# Fitting a minibinder to an arginine-rich face of a response regulator

A surface crowded with arginines poses an awkward chemical problem. Each offers a greasy stem to pack against, but ends in a charge that is costly to bury without a partner. The site studied here, on a two-component response regulator from Gammaproteobacteria, mixed such arginines with aspartates, threonines, a valine and a histidine-bearing loop.

Target sequence: MVEEKETISTSQNIEQYRFNGWTLDINSRSLITPEGEENKLPRSEFRALLHFCENPGKIQTREDLLLKMTGRKLKPHDRTVDVTIRRIRKHFEDHPNTPEIIVTIHGEGYRFCSELE

Starting minibinder, 76 residues: QPSIEELISFLVRRFEGNYERYLEYYDYFRRNGLLEEFHYYLYNFANAVLAGMDIDEEFVFEALDLAIEEFEAAQQ

Predicted complex (target, then binder):
Amino acid sequence: MVEEKETISTSQNIEQYRFNGWTLDINSRSLITPEGEENKLPRSEFRALLHFCENPGKIQTREDLLLKMTGRKLKPHDRTVDVTIRRIRKHFEDHPNTPEIIVTIHGEGYRFCSELE
Amino acid sequence: QPSIEELISFLVRRFEGNYERYLEYYDYFRRNGLLEEFHYYLYNFANAVLAGMDIDEEFVFEALDLAIEEFEAAQQ
């Protein structure tokens, strides 16, 4: 089966990703709650969450995430990705009734589990 | 790799006002024989800052908390 073609056009001219009532606004680098409250994201959180939205359902290793966030290689004893993911999760956890958006895949990394709208 | 002096200078600049909290982490890792790992965690934070990450004091403490959680989980 040849469904291996990356969805080339899905990443072009995309201004927003929507999931579970939330919005990631690319131009403002903001996460918008279902009620419309806008929270501007630090650059690393934005880059990580954007990468997740571009690759829904795929396991993202710490190496891949760090490269997307900072352009550097993962080294032993580097918790940068883990702290960044924890901070992204905090945004969702502070909002009632939000399902788990990013799950930990122990020993492998993290995965975006929301359905994009 | 940065020297201990360079790392200390970096940390002083970043942790002004939280020096007692930093010492609590240092003492934890020292008491558990993890001082080498502690230095690597701090070195990696310095590298992340040099790579352009906007890292504040709490970011570093959160990272050290995660390291402690993993260490304690491995002791079970």

All structures and outcomes were computed, so each verdict came from a predicted interface and not from an assay. Each design was compared with the reference, the best-scoring sequence up to that point. The starting binder laid helix 3 against the target loop around His77, and helix 4 along the target helix running from Arg79 to Arg87.

## The two contact helices

The first design combined Ala51 to Ser with Phe59 to Leu. Ala51 had only grazed target Arg72, whereas Phe59 had rested on target Thr80, Val83 and Arg87. The pair scored below the reference, and no reliable binding arrangement emerged. Losing the broad aromatic face seemed the likelier cause, though the two changes were not separated.

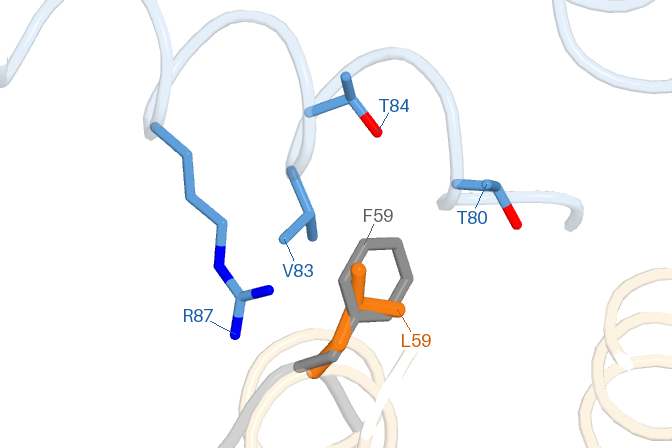
Phe59 to Leu near target Thr80, Val83 and Arg87, with the old side chain gray, the new one orange and target residues blue. Dashes in these pictures mark polar contacts in a single prediction; a bond that most other predictions lack is treated as absent in the text.

Asn44 to Asp altered a side chain that hydrogen-bonded to the backbone of target Pro76 and His77 and lay against Asp78. This was predicted to be damaging, and the binder could not be placed with confidence. Aspartate has asparagine's shape but lacks its hydrogen-bond donor, and its charge probably sat badly beside Asp78.

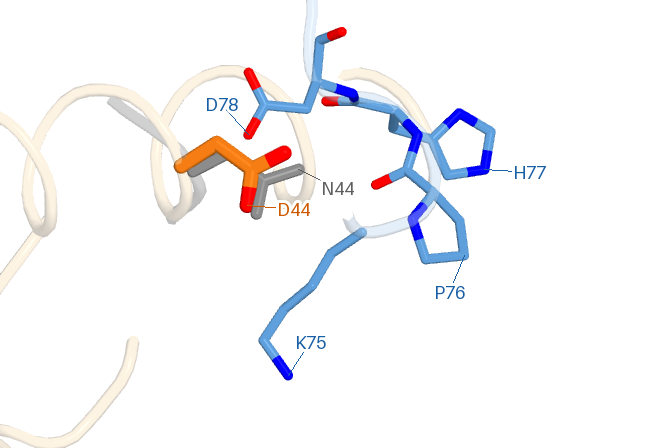
Asn44 to Asp, laid onto the reference pose, with target Pro76, His77 and Asp78.

Tyr41 to Ile removed a ring that leaned on target His77 and Arg79. The design scored far above the reference and replaced it. Isoleucine hardly reached either residue, but binder Glu37 gained a salt bridge to Arg79, while binder Leu66 met target Arg86 and binder Glu69 paired with its charge. The bulky tyrosine may have kept both helices from settling onto the target.

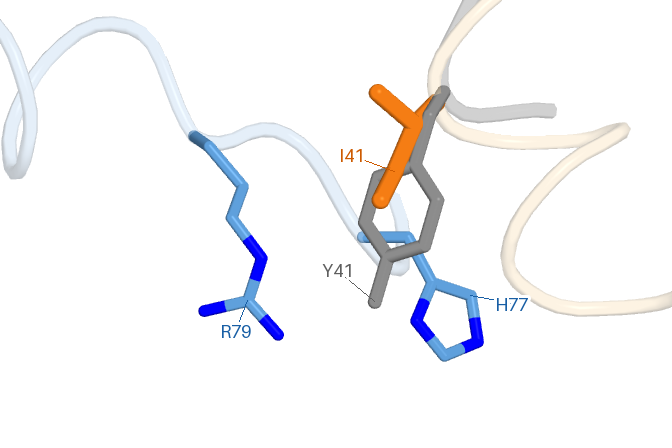
Tyr41 to Ile beside target His77 and Arg79.

In the loop between the helices, Met53 to Glu changed a residue lying against target Thr70 and Thr80. It was predicted to be tolerated, without a gain, so the reference kept methionine. Glutamate still touched Thr70 and formed a salt bridge with target Arg72, and binder Ala67 met target Arg79. The ion pair perhaps just repaid the lost contact with Thr80.

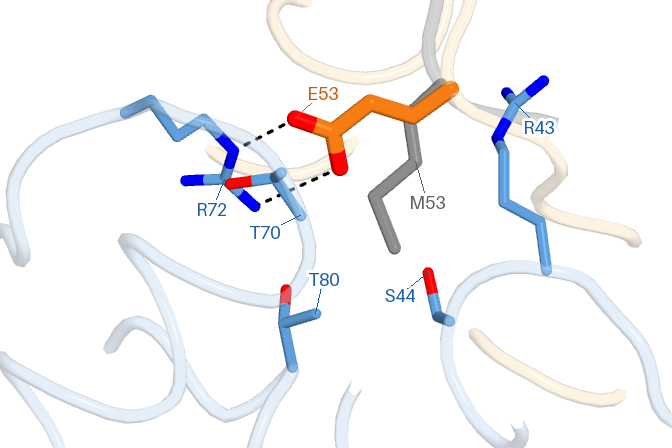
Met53 to Glu among target Thr70, Arg72 and Thr80.

Asn44 to Leu put a hydrocarbon of similar size in place of the amide bonded to the backbone of target Pro76 and His77. It scored far below the reference. Leucine touched target Asp78 but made no hydrogen bonds, and binder Glu37 slipped off His77. Filling the space was apparently no substitute for satisfying the backbone.

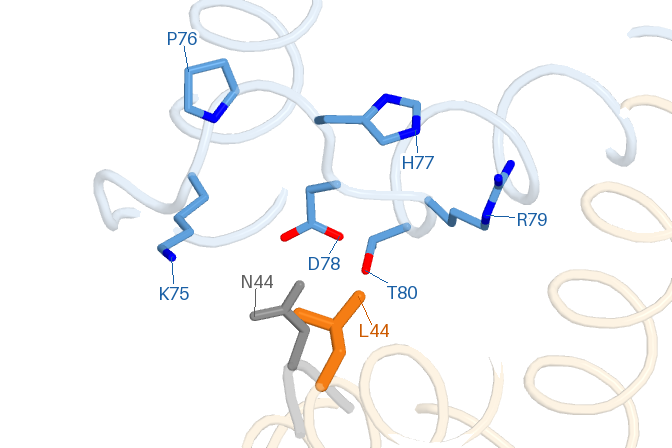
Asn44 to Leu along the target stretch from Lys75 to Thr80.

On helix 4, Leu66 to Ile moved the branch point of a side chain seated on target Asp82, Val83 and Arg86. The change was predicted to be advantageous and was carried forward. Isoleucine kept the same partners, and binder Met53 lost touch with target Thr70, so the contacts did not explain the gain.

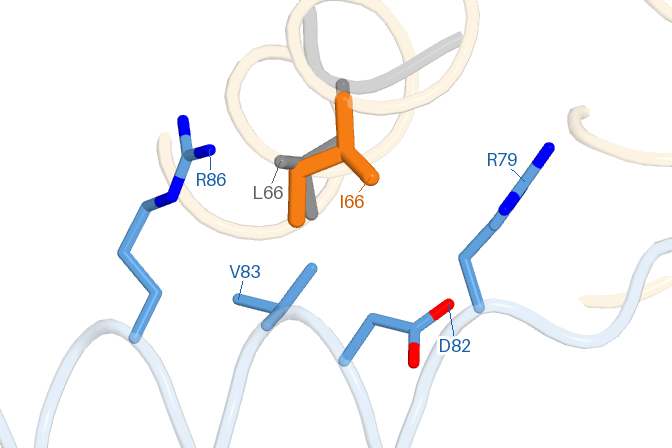
Leu66 to Ile with target Asp82, Val83 and Arg86.

## Helix 3 and the histidine loop

Glu37 to Thr shortened and neutralized a residue that lay against target His77 and paired with Arg79. The prediction was severely damaging. Threonine only brushed His77, the salt bridge vanished, and binder Phe45 lost its contact with Arg79, although binder Asn44 gained one with target Asp78. The position probably needed glutamate's reach, its charge, or both.

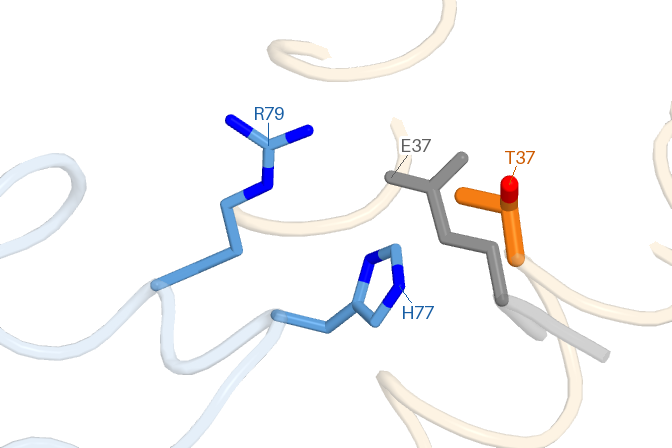
Glu37 to Thr near target His77 and Arg79.

Asn44 to Ala cut away the amide that held the backbone of target Pro76 and His77. This design scored below the reference. The remaining methyl group scarcely met His77, and the missing hydrogen bonds again offered the simplest explanation.

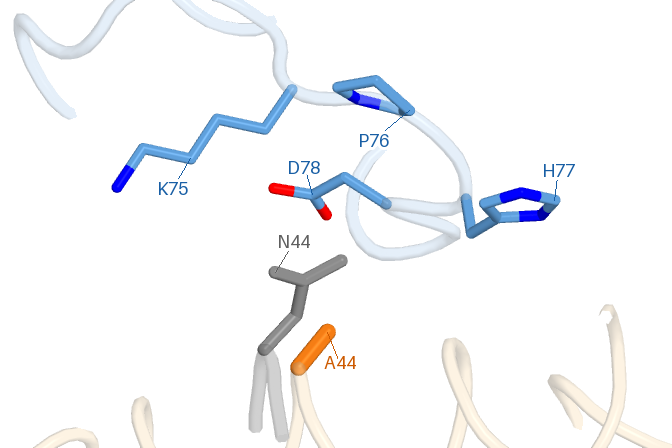
Asn44 to Ala facing target Pro76, His77 and Asp78.

One turn along the helix, Ala48 to Glu lengthened a residue that had just skimmed target Arg72. It was predicted to be damaging. Glutamate lay along Arg72 and formed a salt bridge with it, but also came close to target Asp78. Repulsion between the acids may have outweighed the new pair.

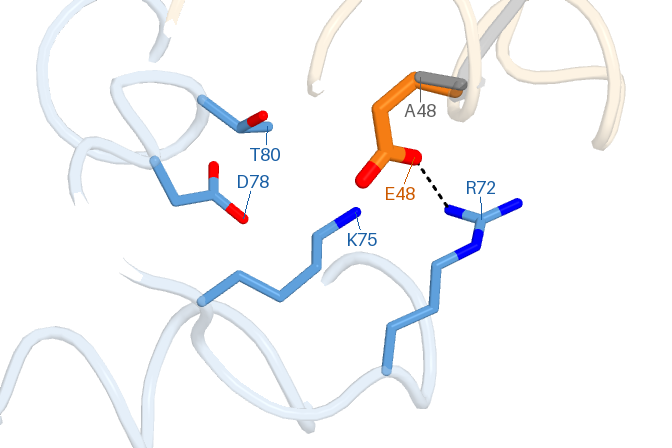
Ala48 to Glu with target Arg72, Lys75 and Asp78.

## Helix 4 and the surface around target Val83

Phe59 to Tyr added a hydroxyl to the ring covering target Thr80, Val83 and Arg87. The result fell far below the reference. Tyrosine kept those neighbors and added hydrogen bonds to the Thr80 backbone and to target Thr84, while binder Phe45 came away from target Arg79. These contacts hardly accounted for so large a loss; accommodating the hydroxyl may have displaced the binder or cost too much in shed water.

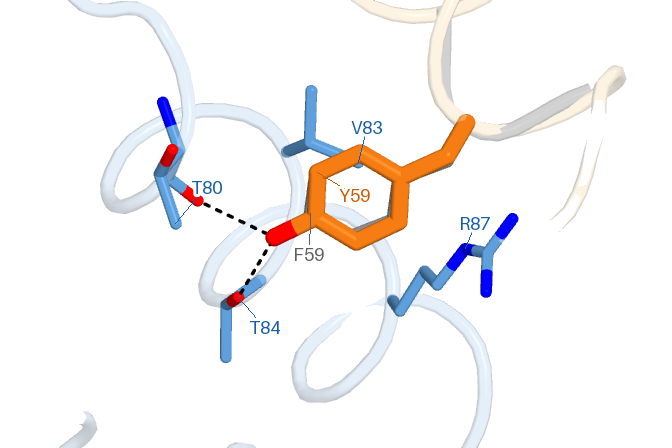
Phe59 to Tyr against target Thr80, Val83, Thr84 and Arg87.

Ile66 to Lys came together with Glu70 to Gln. Ile66 had sat on target Asp82, Val83 and Arg86, and Glu70 had paired with target Arg79 while lying near the like charge of Asp82. The combination was predicted to be highly damaging and gave no trustworthy pose. Putting a positive charge among arginines and removing a salt bridge could each have contributed.

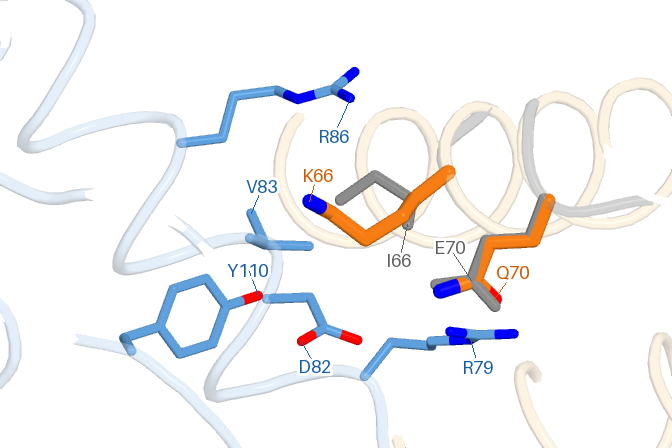
Ile66 to Lys and Glu70 to Gln, laid onto the reference pose, with target Arg79, Asp82, Val83 and Arg86.

Glu58 to Asp and Ile66 to Val each trimmed one carbon. Glu58 had been at the fringe of target Arg87, and Ile66 on target Asp82, Val83 and Arg86. Together they scored below the reference. Valine no longer reached Val83, and packing was lost between binder Phe45 and target Arg79 and between binder Glu62 and Arg87. Thinner hydrophobic contact was a plausible cause, but neither change was tested alone.

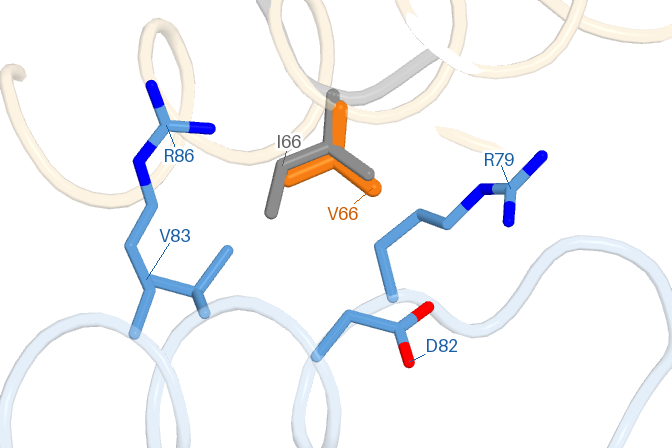
Ile66 to Val near target Asp82, Val83 and Arg86.

## The connecting loop and target Arg72

Met53 to Glu returned, now with Ala63 to Gly. In this reference Met53 touched only target Thr80, and Ala63 rested on target Arg79. The pair was predicted to be advantageous and became the reference. Glu53 contacted target Thr70 and formed a salt bridge with Arg72, while Gly63 lightly touched target Arg79 and Val83. Binder Ile41 and Asn44 gained packing on target His77 and Asp78, respectively, and binder Glu62 lost some on target Arg87. Glycine may have allowed a closer fit, but Glu53 alone had been neutral in a different background, so the credit could not be divided.

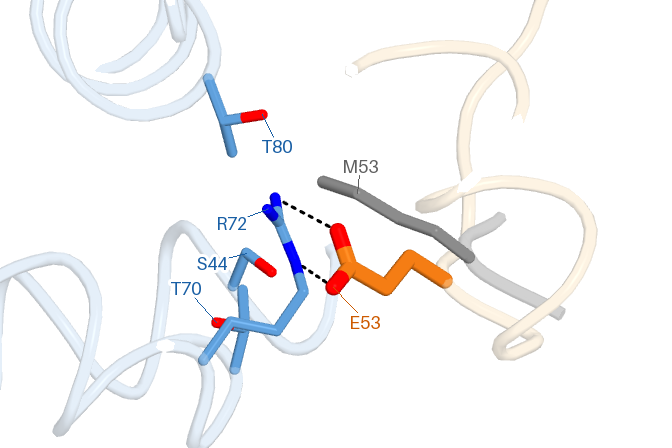
Met53 to Glu beside target Thr70, Arg72 and Thr80.

Glu53 to Arg reversed the charge of the residue now touching target Thr70 and paired with Arg72. It scored below the reference. Arginine still met Thr70 but brought its positive charge close to Arg72, and binder Ile41 drew away from target His77. Trading attraction for repulsion was the likely cost.

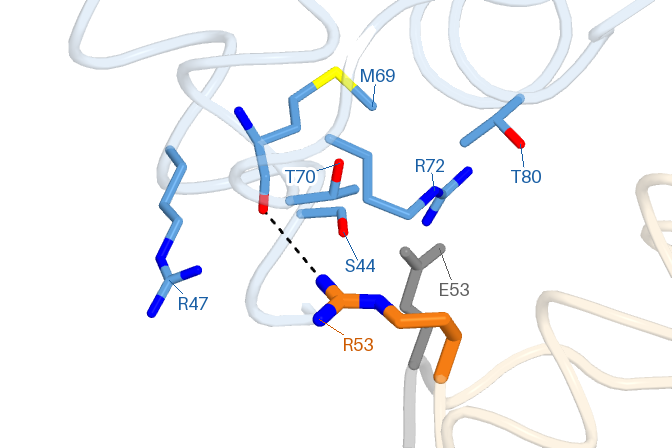
Glu53 to Arg among target Arg47, Thr70, Arg72 and Thr80.

## Around target Arg79 and Arg87

Glu62 to Gln neutralized a side chain that lay on target Val83 and formed a salt bridge with Arg87. The change was predicted to be tolerated, and the reference stood. Glutamine kept the Val83 contact and hydrogen-bonded to Arg87, suggesting that a polar partner of this length sufficed without the charge.

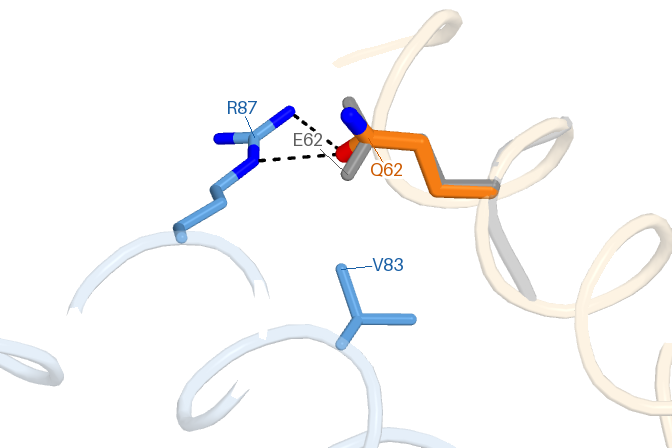
Glu62 to Gln with target Val83 and Arg87.

Ile41 to Thr placed a smaller, more polar residue where isoleucine contacted target His77 and Arg79. It scored about level with the reference and was not kept. Threonine made only glancing contact with both, which fitted the idea that removing tyrosine had mattered more than isoleucine's own packing.

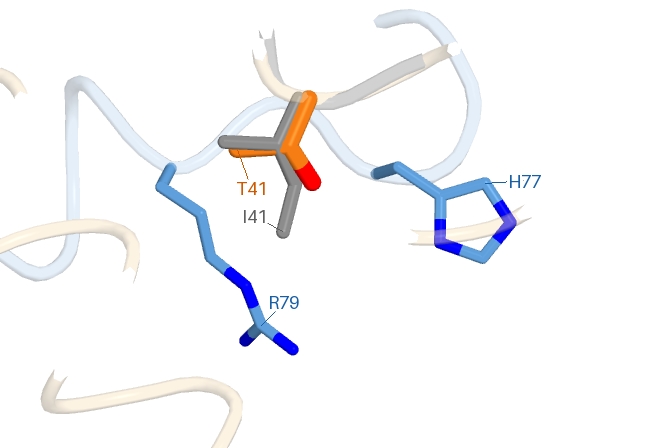
Ile41 to Thr next to target His77 and Arg79.

Glu58 to Ala removed an acid that hardly reached target Arg87. The predicted effect was neutral, leaving the reference unchanged. Alanine was similarly peripheral, so this side chain probably contributed little to the interface.

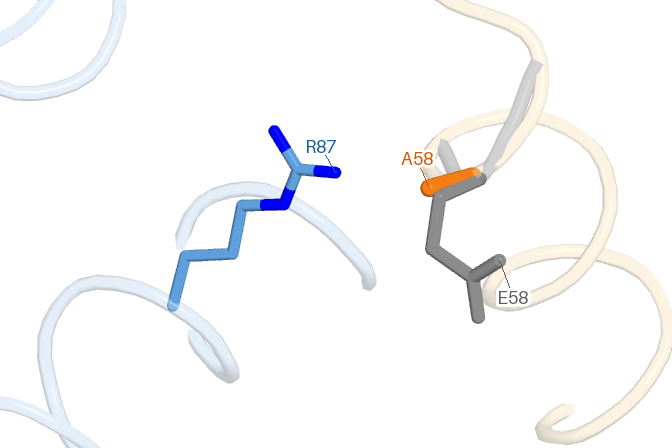
Glu58 to Ala near target Arg87.

Ile41 to Gln was combined with Glu62 to Phe. Ile41 had touched target His77 and Arg79, while Glu62 had lain on target Val83 and paired with Arg87. This design scored far below the reference. Gln41 bonded to the His77 backbone and touched Arg79, and Phe62 covered Val83 and Arg87 without the salt bridge. Binder Glu37 traded packing on His77 for a hydrogen bond, the backbone of binder Gly52 bonded to target Arg43, and binder Ile66 reached Arg79. Binder Asn44, however, lost its bond to target Pro76 and its contact with Asp78. Either change might have driven this rearrangement, in which the new contacts seemed worth less than the old.

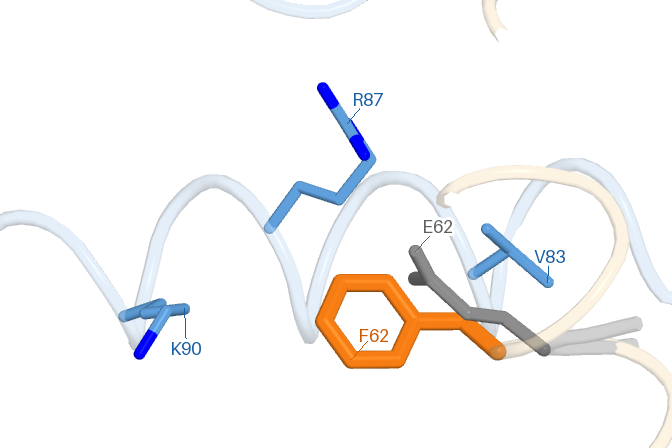
Glu62 to Phe with target Val83, Arg87 and Lys90.

Ala67 to Gly deleted a methyl group at the edge of target Arg79. It was predicted to be tolerated but was not carried forward. Glycine remained marginal there, binder Ile66 gained contact with Arg79, and binder Ile41 lost contact with target His77, small shifts that may have offset each other.

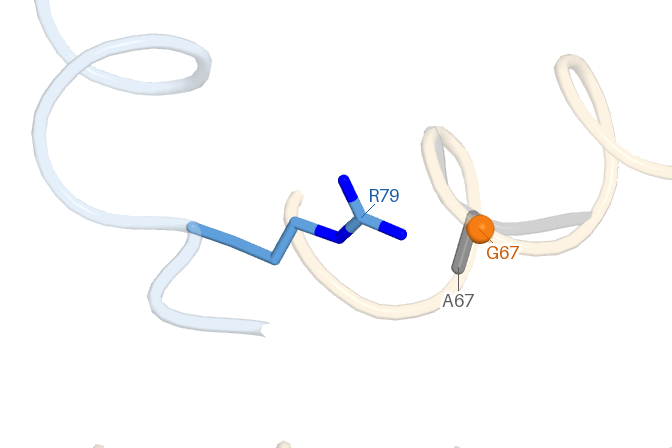
Ala67 to Gly beside target Arg79.

## The whole interface

The best design carried Tyr41 to Ile, Met53 to Glu, Ala63 to Gly and Leu66 to Ile. It scored far above the start, with a confidently predicted interface.

Final sequence: QPSIEELISFLVRRFEGNYERYLEYYDYFRRNGLLEEFHYILYNFANAVLAGEDIDEEFVFEGLDIAIEEFEAAQQ

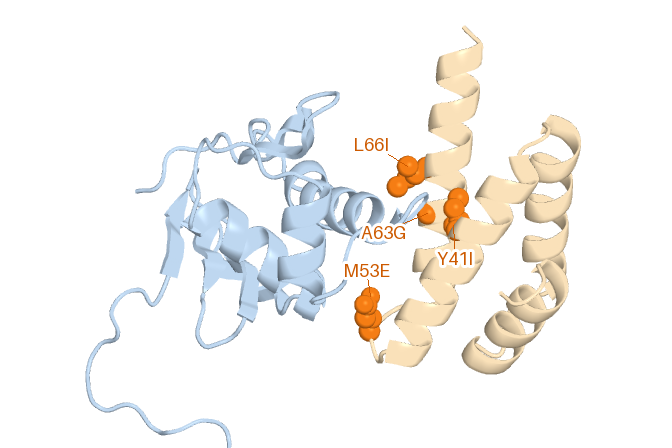
The final complex, with the target pale blue, the binder pale orange and side chains that differ from the start as orange spheres.

The predictions favored a compact hydrophobic center bordered by acids that reached the target's arginines. Binder Phe59 and Ile66 covered target Val83, with phenylalanine preferred to tyrosine and isoleucine to leucine. Around them, binder Glu37 and Glu70 paired with target Arg79, Glu53 with target Arg72, Glu69 with target Arg86, and Asp56 and Glu62 with target Arg87. Of these acids, Glu37 had the strongest support, Glu62 could be a neutral amide, and Asp56 and Glu69 were never varied.

At the target's histidine loop, the predictions favored asparagine at binder position 44, bonded to the backbone, over every replacement tried. Binder position 41 did best with a modest side chain such as isoleucine or threonine. Positions 58 and 67 tolerated trimming, while glycine at 63 was tested only alongside Glu53. The things to avoid in the binder, as modelled, were a bulky tyrosine at 41, a hydroxyl on the ring at 59, a positive charge facing target Arg72, and acids at 44 or 48, close to target Asp78.